# Minibinder variants against Campylobacter jejuni RimM

The target was ribosome maturation factor RimM from Campylobacter jejuni subsp. jejuni serotype O:23/36.

Target sequence: MSEKDFVQVAKLGKTVGLKGYVKLHNLSDFSSQFKKDATFFIKNTKEMLKIKHYNASNSTVLFENYEDIEKAKELINLILFQSIEKSRQTCKLKKDEFFYFDILECEVFEEDKRLGKVIDILETGASYLFEIQSDEKWVEKKYPKIFFIPYLDKFVKNIDIEKRQIFCTQDAFLILENS

Starting binder sequence: SETAQARRLRALLRLVERAAEKDPEARRELDAIRASGESVPTRAAKLKPALERLYERVTDPASKLVVDKGIEVALALANGGSLSQMNRVAVQNR

Structure prediction before any mutation:
Amino acid sequence: MSEKDFVQVAKLGKTVGLKGYVKLHNLSDFSSQFKKDATFFIKNTKEMLKIKHYNASNSTVLFENYEDIEKAKELINLILFQSIEKSRQTCKLKKDEFFYFDILECEVFEEDKRLGKVIDILETGASYLFEIQSDEKWVEKKYPKIFFIPYLDKFVKNIDIEKRQIFCTQDAFLILENS
Amino acid sequence: SETAQARRLRALLRLVERAAEKDPEARRELDAIRASGESVPTRAAKLKPALERLYERVTDPASKLVVDKGIEVALALANGGSLSQMNRVAVQNR
Repeated sequence: MSEKDFVQVAKLGKTVGLKGYVKLHNLSDFSSQFKKDATFFIKNTKEMLKIKHYNASNSTVLFENYEDIEKAKELINLILFQSIEKSRQTCKLKKDEFFYFDILECEVFEEDKRLGKVIDILETGASYLFEIQSDEKWVEKKYPKIFFIPYLDKFVKNIDIEKRQIFCTQDAFLILENS
Repeated sequence: SETAQARRLRALLRLVERAAEKDPEARRELDAIRASGESVPTRAAKLKPALERLYERVTDPASKLVVDKGIEVALALANGGSLSQMNRVAVQNR
């Protein structure tokens, strides 16, 4: 079991009150996962925490076995993780949404040409950039080892998560070709 | 991490190199940023306006496309980078 099989979902903050509540800072697009009996991993996925109570109105959480302030102090600044497998089961996607972890490692094509694979996703505030590790055949021809494709209709035709393939337009290839 | 940010800045500088080839000011700025000991966000923040000026000077549509996308990468680097470790979703824009 490796860190790549897990994603960050929250960072725990300061204690609130005396009964073991701590602030929960959501790092995900899925706040509904924070509910009674939900389990999460901490400390490099070695230990698990189970939610006893979650208060959505003030974003505070109480974990089983941490029901007093002195115990809860041990949780301050920890990152909560969830497995990718569990996230697929419990986090509901809307239409036209894709998990970041499903886009990572996708092979990228323009028609028959493999351009490379997605190694990261960058956010520019208004949109997303896929960071592409160029296929070695392009690198051998002296094209860049890394380039970026905006996730917009002008550049991306469709994403097939089942096959882990992304199909791009000629404009996406032009970015690589003219770099 | 610093390594990933350094990779991305090198990638950005490489991507715009061809478009900047015949522009002495852009070449000087790219070279200075490549050699700088400043942090990646600081260097990206300096690179962004340099690329914006280059964008206005280049006339070839392919070069404008590359420089325009380089500006977006510079913005992302100046703001601290990647969110791929978080459980987020990407939405297809139209």

All structures and binding effects described here were predicted by computation, and none was measured.

1. Gln92→Leu + Asn93→Tyr left the predicted complex about as stable as that of the starting design, which remained the current lead. Leu92 traded a hydrogen bond to target Asp153 for hydrophobic packing around Tyr100, Ile103 and Phe130, while Tyr93 made little contact. The binder shifted and its Leu15 lost its packing, so gains and losses may have cancelled.

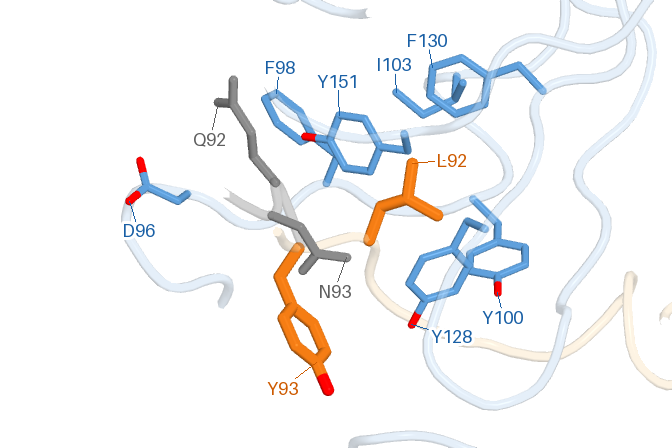
Gln92→Leu + Asn93→Tyr near target Tyr100, Ile103 and Phe130, with the old binder overlaid on the new pose, old side chains gray, new ones orange and target residues blue. Dashes in these pictures mark polar contacts in a single prediction; the text follows the consensus of the predictions, so the two can differ.

2. For Arg8→Tyr + Ala90→Thr, the predicted change in binding was a large decrease. Binder Arg8 had formed salt bridges with target Asp120 and Glu131, and Ala90 had nestled against target Tyr100, Tyr128 and Tyr151. Either site may have been awkward for the new side chain, but the mutant could not be placed reliably enough to tell.

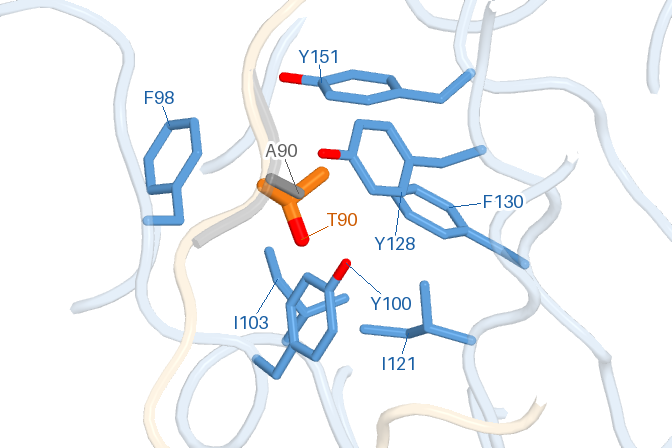
Ala90→Thr among target Phe98, Tyr100, Tyr128 and Tyr151.

3. Arg88→Tyr + Gln92→Arg was detrimental to modelled binding. In the binder's tail, Tyr88 kept a backbone hydrogen bond to target Tyr100 but gave up salt bridges to Asp29 and Glu123, while Arg92 gained one to target Asp153. Binder Gln85 and Asn87 also lost hydrogen bonds, so the cost may have been spread along the tail.

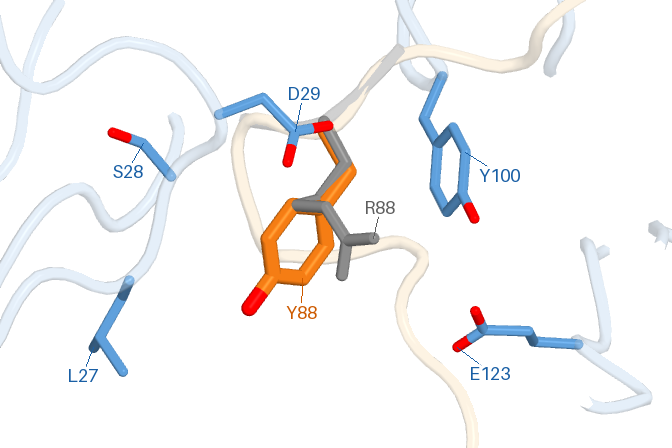
Arg88→Tyr beside target Asp29, Tyr100 and Glu123.

4. Val89→Phe + Val91→His, placed in the current lead, shifted predicted binding unfavorably. Phe89 lost backbone hydrogen bonds to target Asp29 and Tyr128 and reached toward Val7 and Val9, while His91 bonded to target Glu97. The binder moved, perhaps to accommodate the larger side chains, and its Arg7 lost a salt bridge to target Glu131.

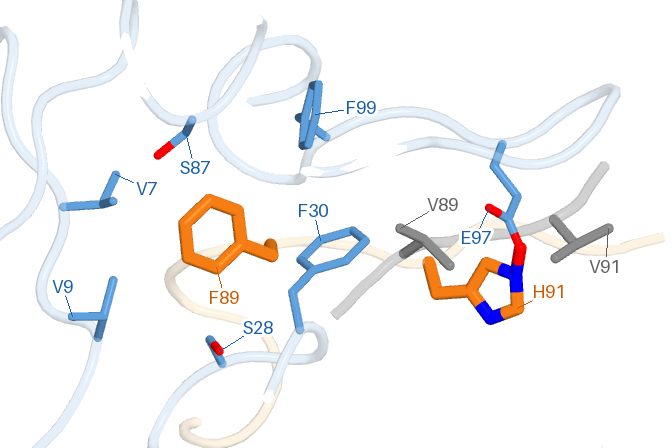
Val89→Phe + Val91→His near target Val7, Phe30 and Glu97, with the old binder overlaid on the new pose.

5. With Arg14→Met + Val66→Leu applied, computed binding fell sharply, and no dependable pose emerged. Arg14, on binder helix 1, had hydrogen-bonded to the backbone of target Lys142, a role methionine's side chain cannot fill. Val66, on helix 4, had rested against target Asn178, and either swap could have been responsible.

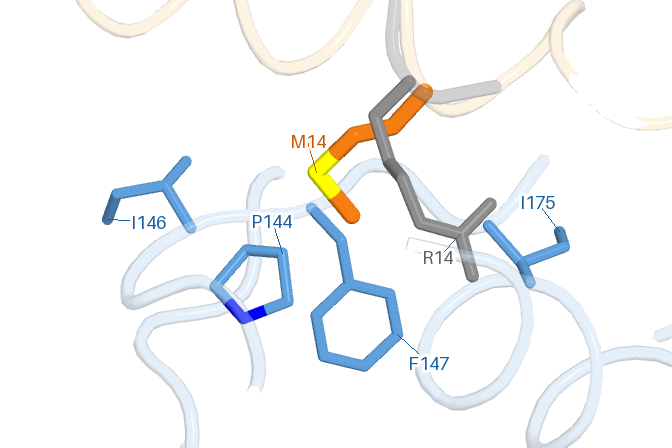
Arg14→Met near target Pro144, Ile146 and Phe147, with the old binder overlaid on the new pose.

6. The Arg7→Ile + Arg14→Tyr mutant was predicted to bind far more weakly than the current lead. Its placement was uncertain, but the swaps removed the arginines that had engaged target Glu131 and the Lys142 backbone. Helix 1 plausibly relied on one or both polar anchors.

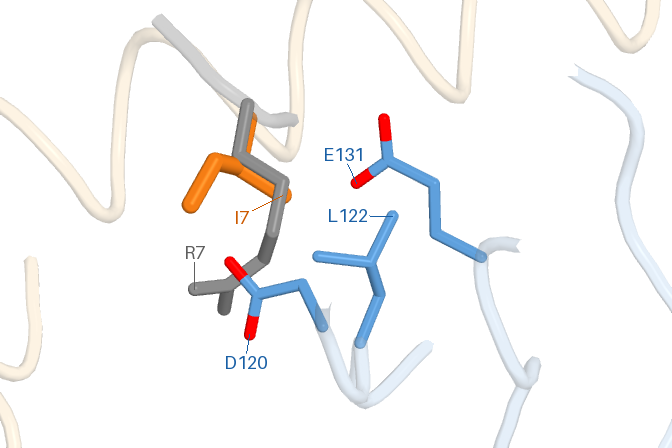
Arg7→Ile near target Asp120, Leu122 and Glu131, with the old binder overlaid on the new pose.

7. Val66→Ile + Gln85→Ser + Arg94→Ile greatly destabilized the modelled complex, leaving no trustworthy arrangement. Binder Val66 had touched target Asn178, Gln85 had hydrogen-bonded to target Gln8, and Arg94 had only grazed target Asp153. These modest contacts did not explain so large a loss.

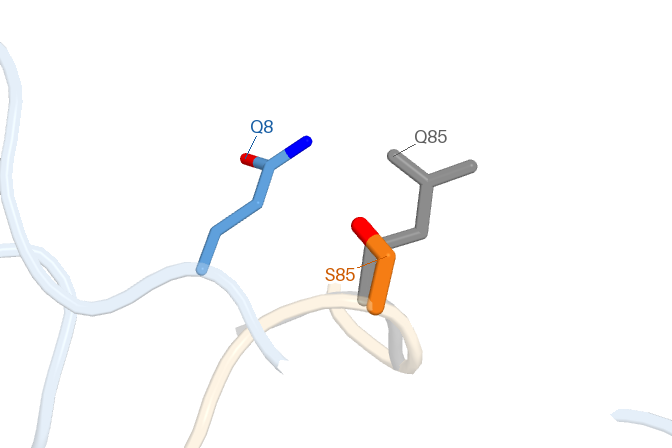
Gln85→Ser beside target Gln8.

8. For Leu65→Tyr + Ser84→Phe, the computed change in binding was a steep decrease. Binder Leu65 had lain against hydrophobic target Phe155 and Ile175, and Ser84 had hydrogen-bonded to target Asp120. Aromatic rings may have been too bulky at either site, though there was no reliable structure to confirm it.

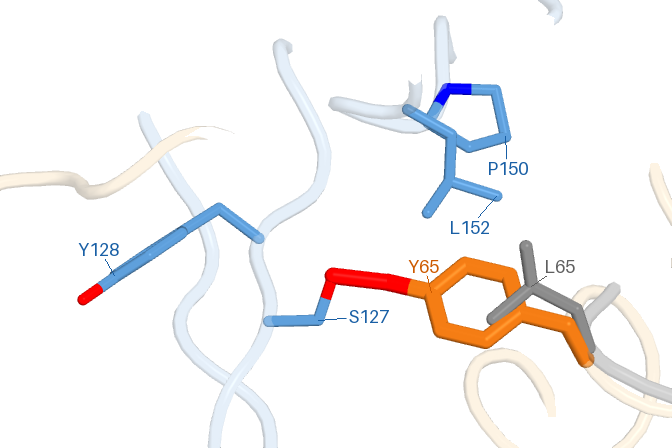
Leu65→Tyr near target Tyr128, Pro150 and Leu152, with the old binder overlaid on the new pose.

9. Ala11→His + Val89→Asn was highly detrimental to predicted binding. His11, on helix 1, kept contact with target Ile146 but lost Phe148. Asn89 hydrogen-bonded to target Glu97 but abandoned valine's packing against target Phe30, Phe98 and Phe99, suggesting that a polar amide suited this aromatic cluster poorly. The share owed to each swap was unresolved.

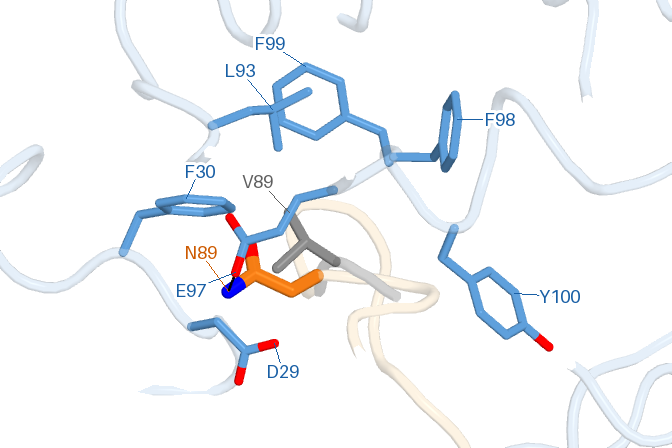
Val89→Asn among target Phe30, Glu97, Phe98 and Phe99.

10. Gln85→His + Asn87→Asp, introduced into the current lead, shifted modelled binding very unfavorably and left the pose in doubt. Binder Gln85 had paired with target Gln8, and Asn87 had bonded to target Gln8, Asp29 and Ser87. A new negative charge near target Asp29 was one possible cause.

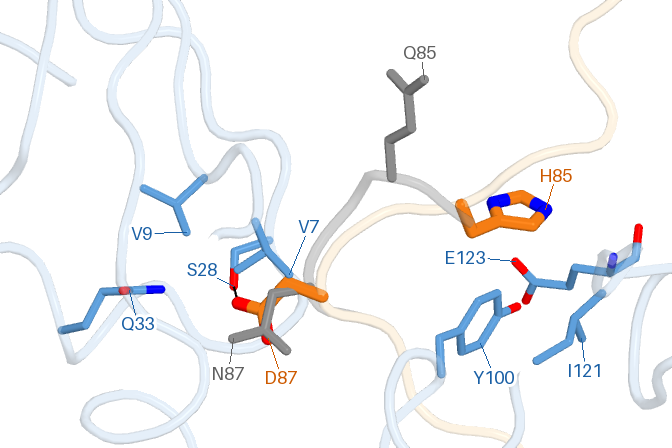
Gln85→His + Asn87→Asp near target Val7, Ser28, Tyr100 and Glu123.

11. With Arg18→Lys + Arg88→Glu + Gln92→Arg applied, predicted binding went up, and this mutant became the current lead. The tail appeared to slide by one residue: Glu88 took the site by target Val7, Phe30 and Ser87 that binder Asn87 had held, hydrogen-bonding to target Ser28, Gln33 and Ser87. Arg92 formed salt bridges with target Asp29 and Glu97, while Lys18 retained only its packing against target Ser179. The rearranged tail may have supplied the gain, but no swap was tested alone.

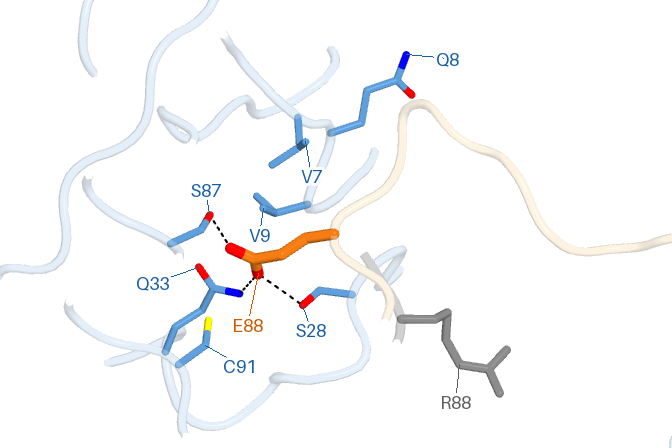
Arg88→Glu near target Ser28, Gln33 and Ser87, with the old binder overlaid on the new pose.

12. By the model's reckoning, the Leu15→Asn + Gln85→Gly mutant was a stronger binder than the current lead, and replaced it. On helix 1, Asn15 gave up packing against target Pro144 and Phe148, kept Phe147, and added a hydrogen bond to the Ile146 backbone. Gly85 shed most of glutamine's contact with target Tyr100 and Leu104. The new bond, a more flexible tail, or both may have helped.

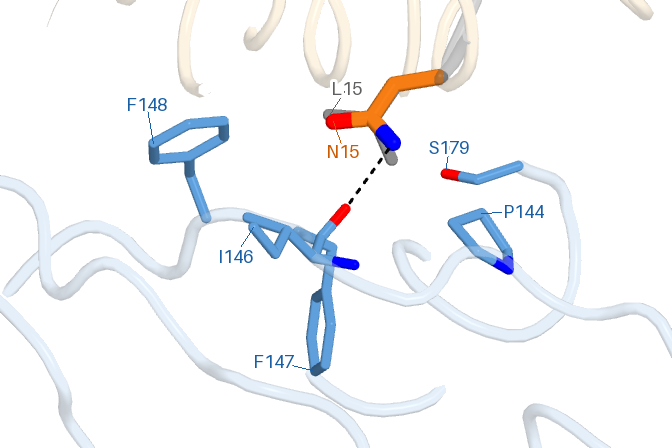
Leu15→Asn beside target Pro144, Ile146, Phe147 and Phe148.

13. Leu65→Val + Gly85→Leu destabilized the predicted complex. The shorter Val65 lost target Phe155 and scarcely reached Ile175, from which binder Lys69 also withdrew. Leu85 gained packing against target Tyr100 and Leu104, which apparently did not offset the looser helix 4 contact or the loss of glycine's flexibility.

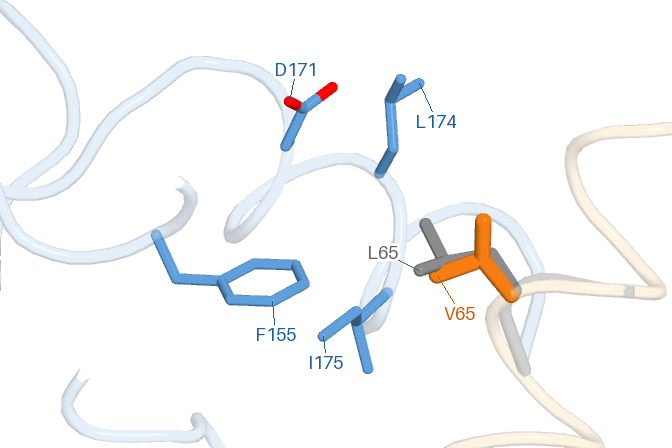
Leu65→Val beside target Phe155, Leu174 and Ile175.

14. For Glu72→Lys + Glu88→Arg + Arg92→Ala, the expected change in binding was a large decrease, with no credible pose. The swaps removed Glu88's side-chain hydrogen bonds and Arg92's salt bridges to target Asp29 and Glu97, possibly unmooring the tail. Binder Glu72 had only skimmed the target near Leu129, but its charge reversal could also have contributed.

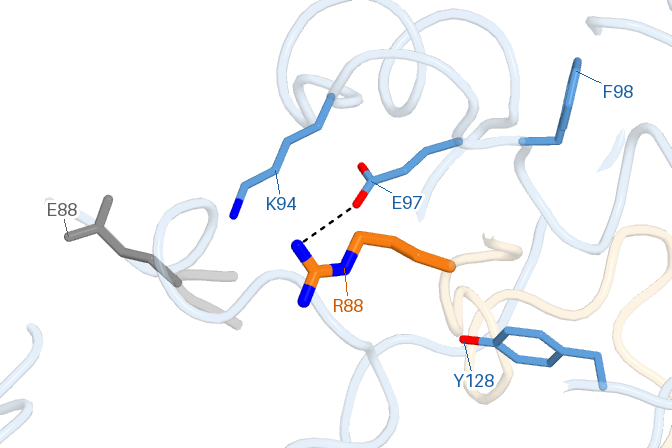
Glu88→Arg near target Lys94, Glu97 and Phe98, with the old binder overlaid on the new pose.

15. Arg8→Gln + Glu88→Arg was beneficial for predicted binding, and both swaps entered the current lead. Binder Gln8 replaced the salt bridges to target Asp120 and Glu131 with hydrogen bonds. Arg88 regained its salt bridges to target Asp29 and Glu123, and the tail appeared to slide back, with Gly85 pairing with the backbone of target Gln8. The contrast with mutant 14 suggested that the accompanying swaps mattered greatly.

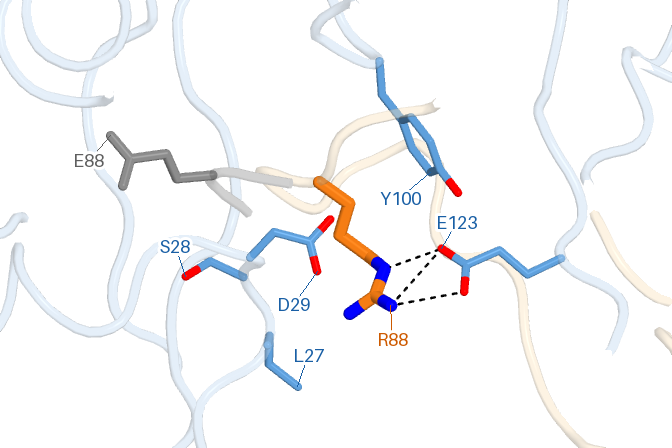
Glu88→Arg near target Asp29, Tyr100 and Glu123, with the old binder overlaid on the new pose.

16. Ala62→Pro + Gly85→His + Arg88→Tyr, placed in the current lead, shifted computed binding unfavorably. Pro62 still touched target Asn178, His85 moved from target Gln8 to Tyr100 and Ile121, and Tyr88 lacked arginine's salt bridges. Binder Asn87 lost its backbone bonds to target Gln8 and Asp29, so disturbed tail pairing was a plausible cause.

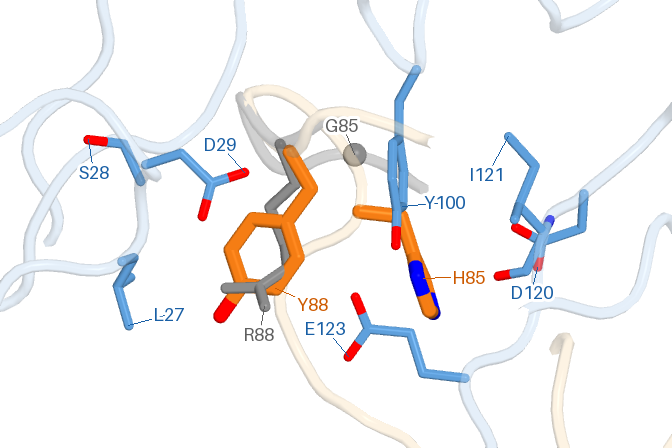
Gly85→His + Arg88→Tyr near target Asp29, Tyr100, Ile121 and Glu123.

17. With Lys18→His + Arg88→Tyr applied, predicted binding stayed roughly flat, and the current lead was kept. His18 hydrogen-bonded to the backbone of target Ser179, which lysine had only brushed. Tyr88 lost the salt bridges but kept its backbone bond to target Tyr100 and added packing against Leu27. Either the new contacts compensated or those bridges were dispensable.

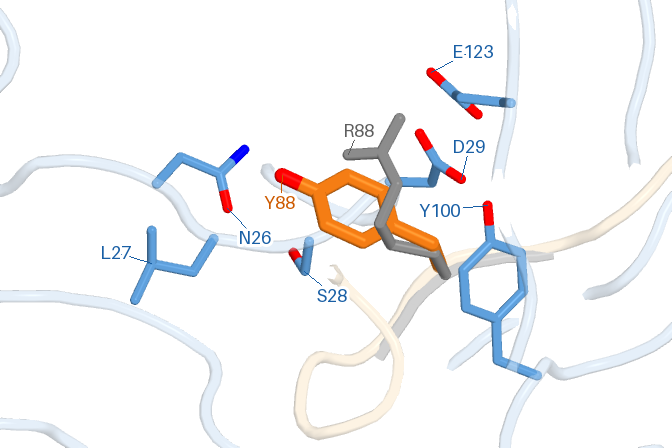
Arg88→Tyr beside target Leu27, Asp29, Tyr100 and Glu123.

The best design overall was mutant 15, which was predicted to bind far better than the start. It carried Arg8→Gln + Leu15→Asn + Arg18→Lys + Gln85→Gly + Gln92→Arg, with position 88 back at arginine.

Final binder sequence: SETAQARQLRALLRNVEKAAEKDPEARRELDAIRASGESVPTRAAKLKPALERLYERVTDPASKLVVDKGIEVALALANGGSLSGMNRVAVRNR

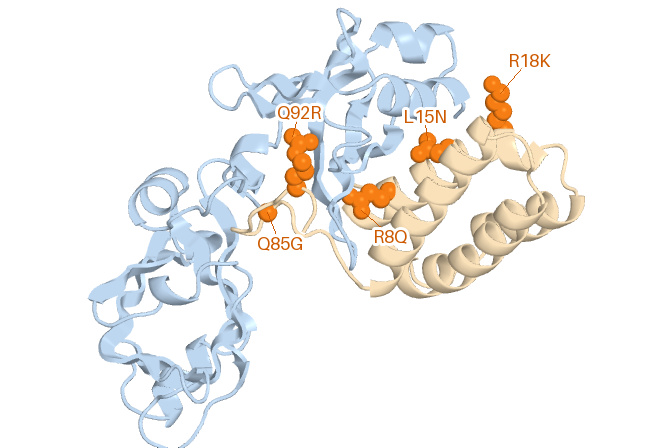
The whole final complex, with the target pale blue, the binder pale orange and side chains that differ from the start as orange spheres.

The predictions favored a binder that held RimM with two helices and an extended tail, although every swap came with others and each positional preference was therefore an inference. On helix 1, they favored Arg7 and a hydrogen-bond donor at 8 facing acidic target Asp120 and Glu131, a small Ala11 against target Ile146 and Phe148, and Arg14 and Asn15 bonding to the target backbone. On helix 4, they favored leucine at 65, long enough to reach target Phe155 and Ile175.

In the tail, they favored backbone pairing with target Gln8, Asp29, Phe98 and Tyr100. The preferred binder residues were Ser84 bonded to target Asp120, a flexible Gly85, a neutral Asn87, and compact, nonpolar Val89 and Ala90 against the target's aromatic rings. Arg92 found acidic partners in either tail alignment, while position 88 accepted arginine, glutamate or tyrosine depending on the accompanying swaps.

The changes to avoid, judging by the mutants predicted to bind more weakly, were removing Arg7, Arg14 or Arg92, adding bulk at binder positions 11, 66, 84, 85 or 90, shortening or enlarging Leu65, charging Asn87, and making Val89 polar or aromatic.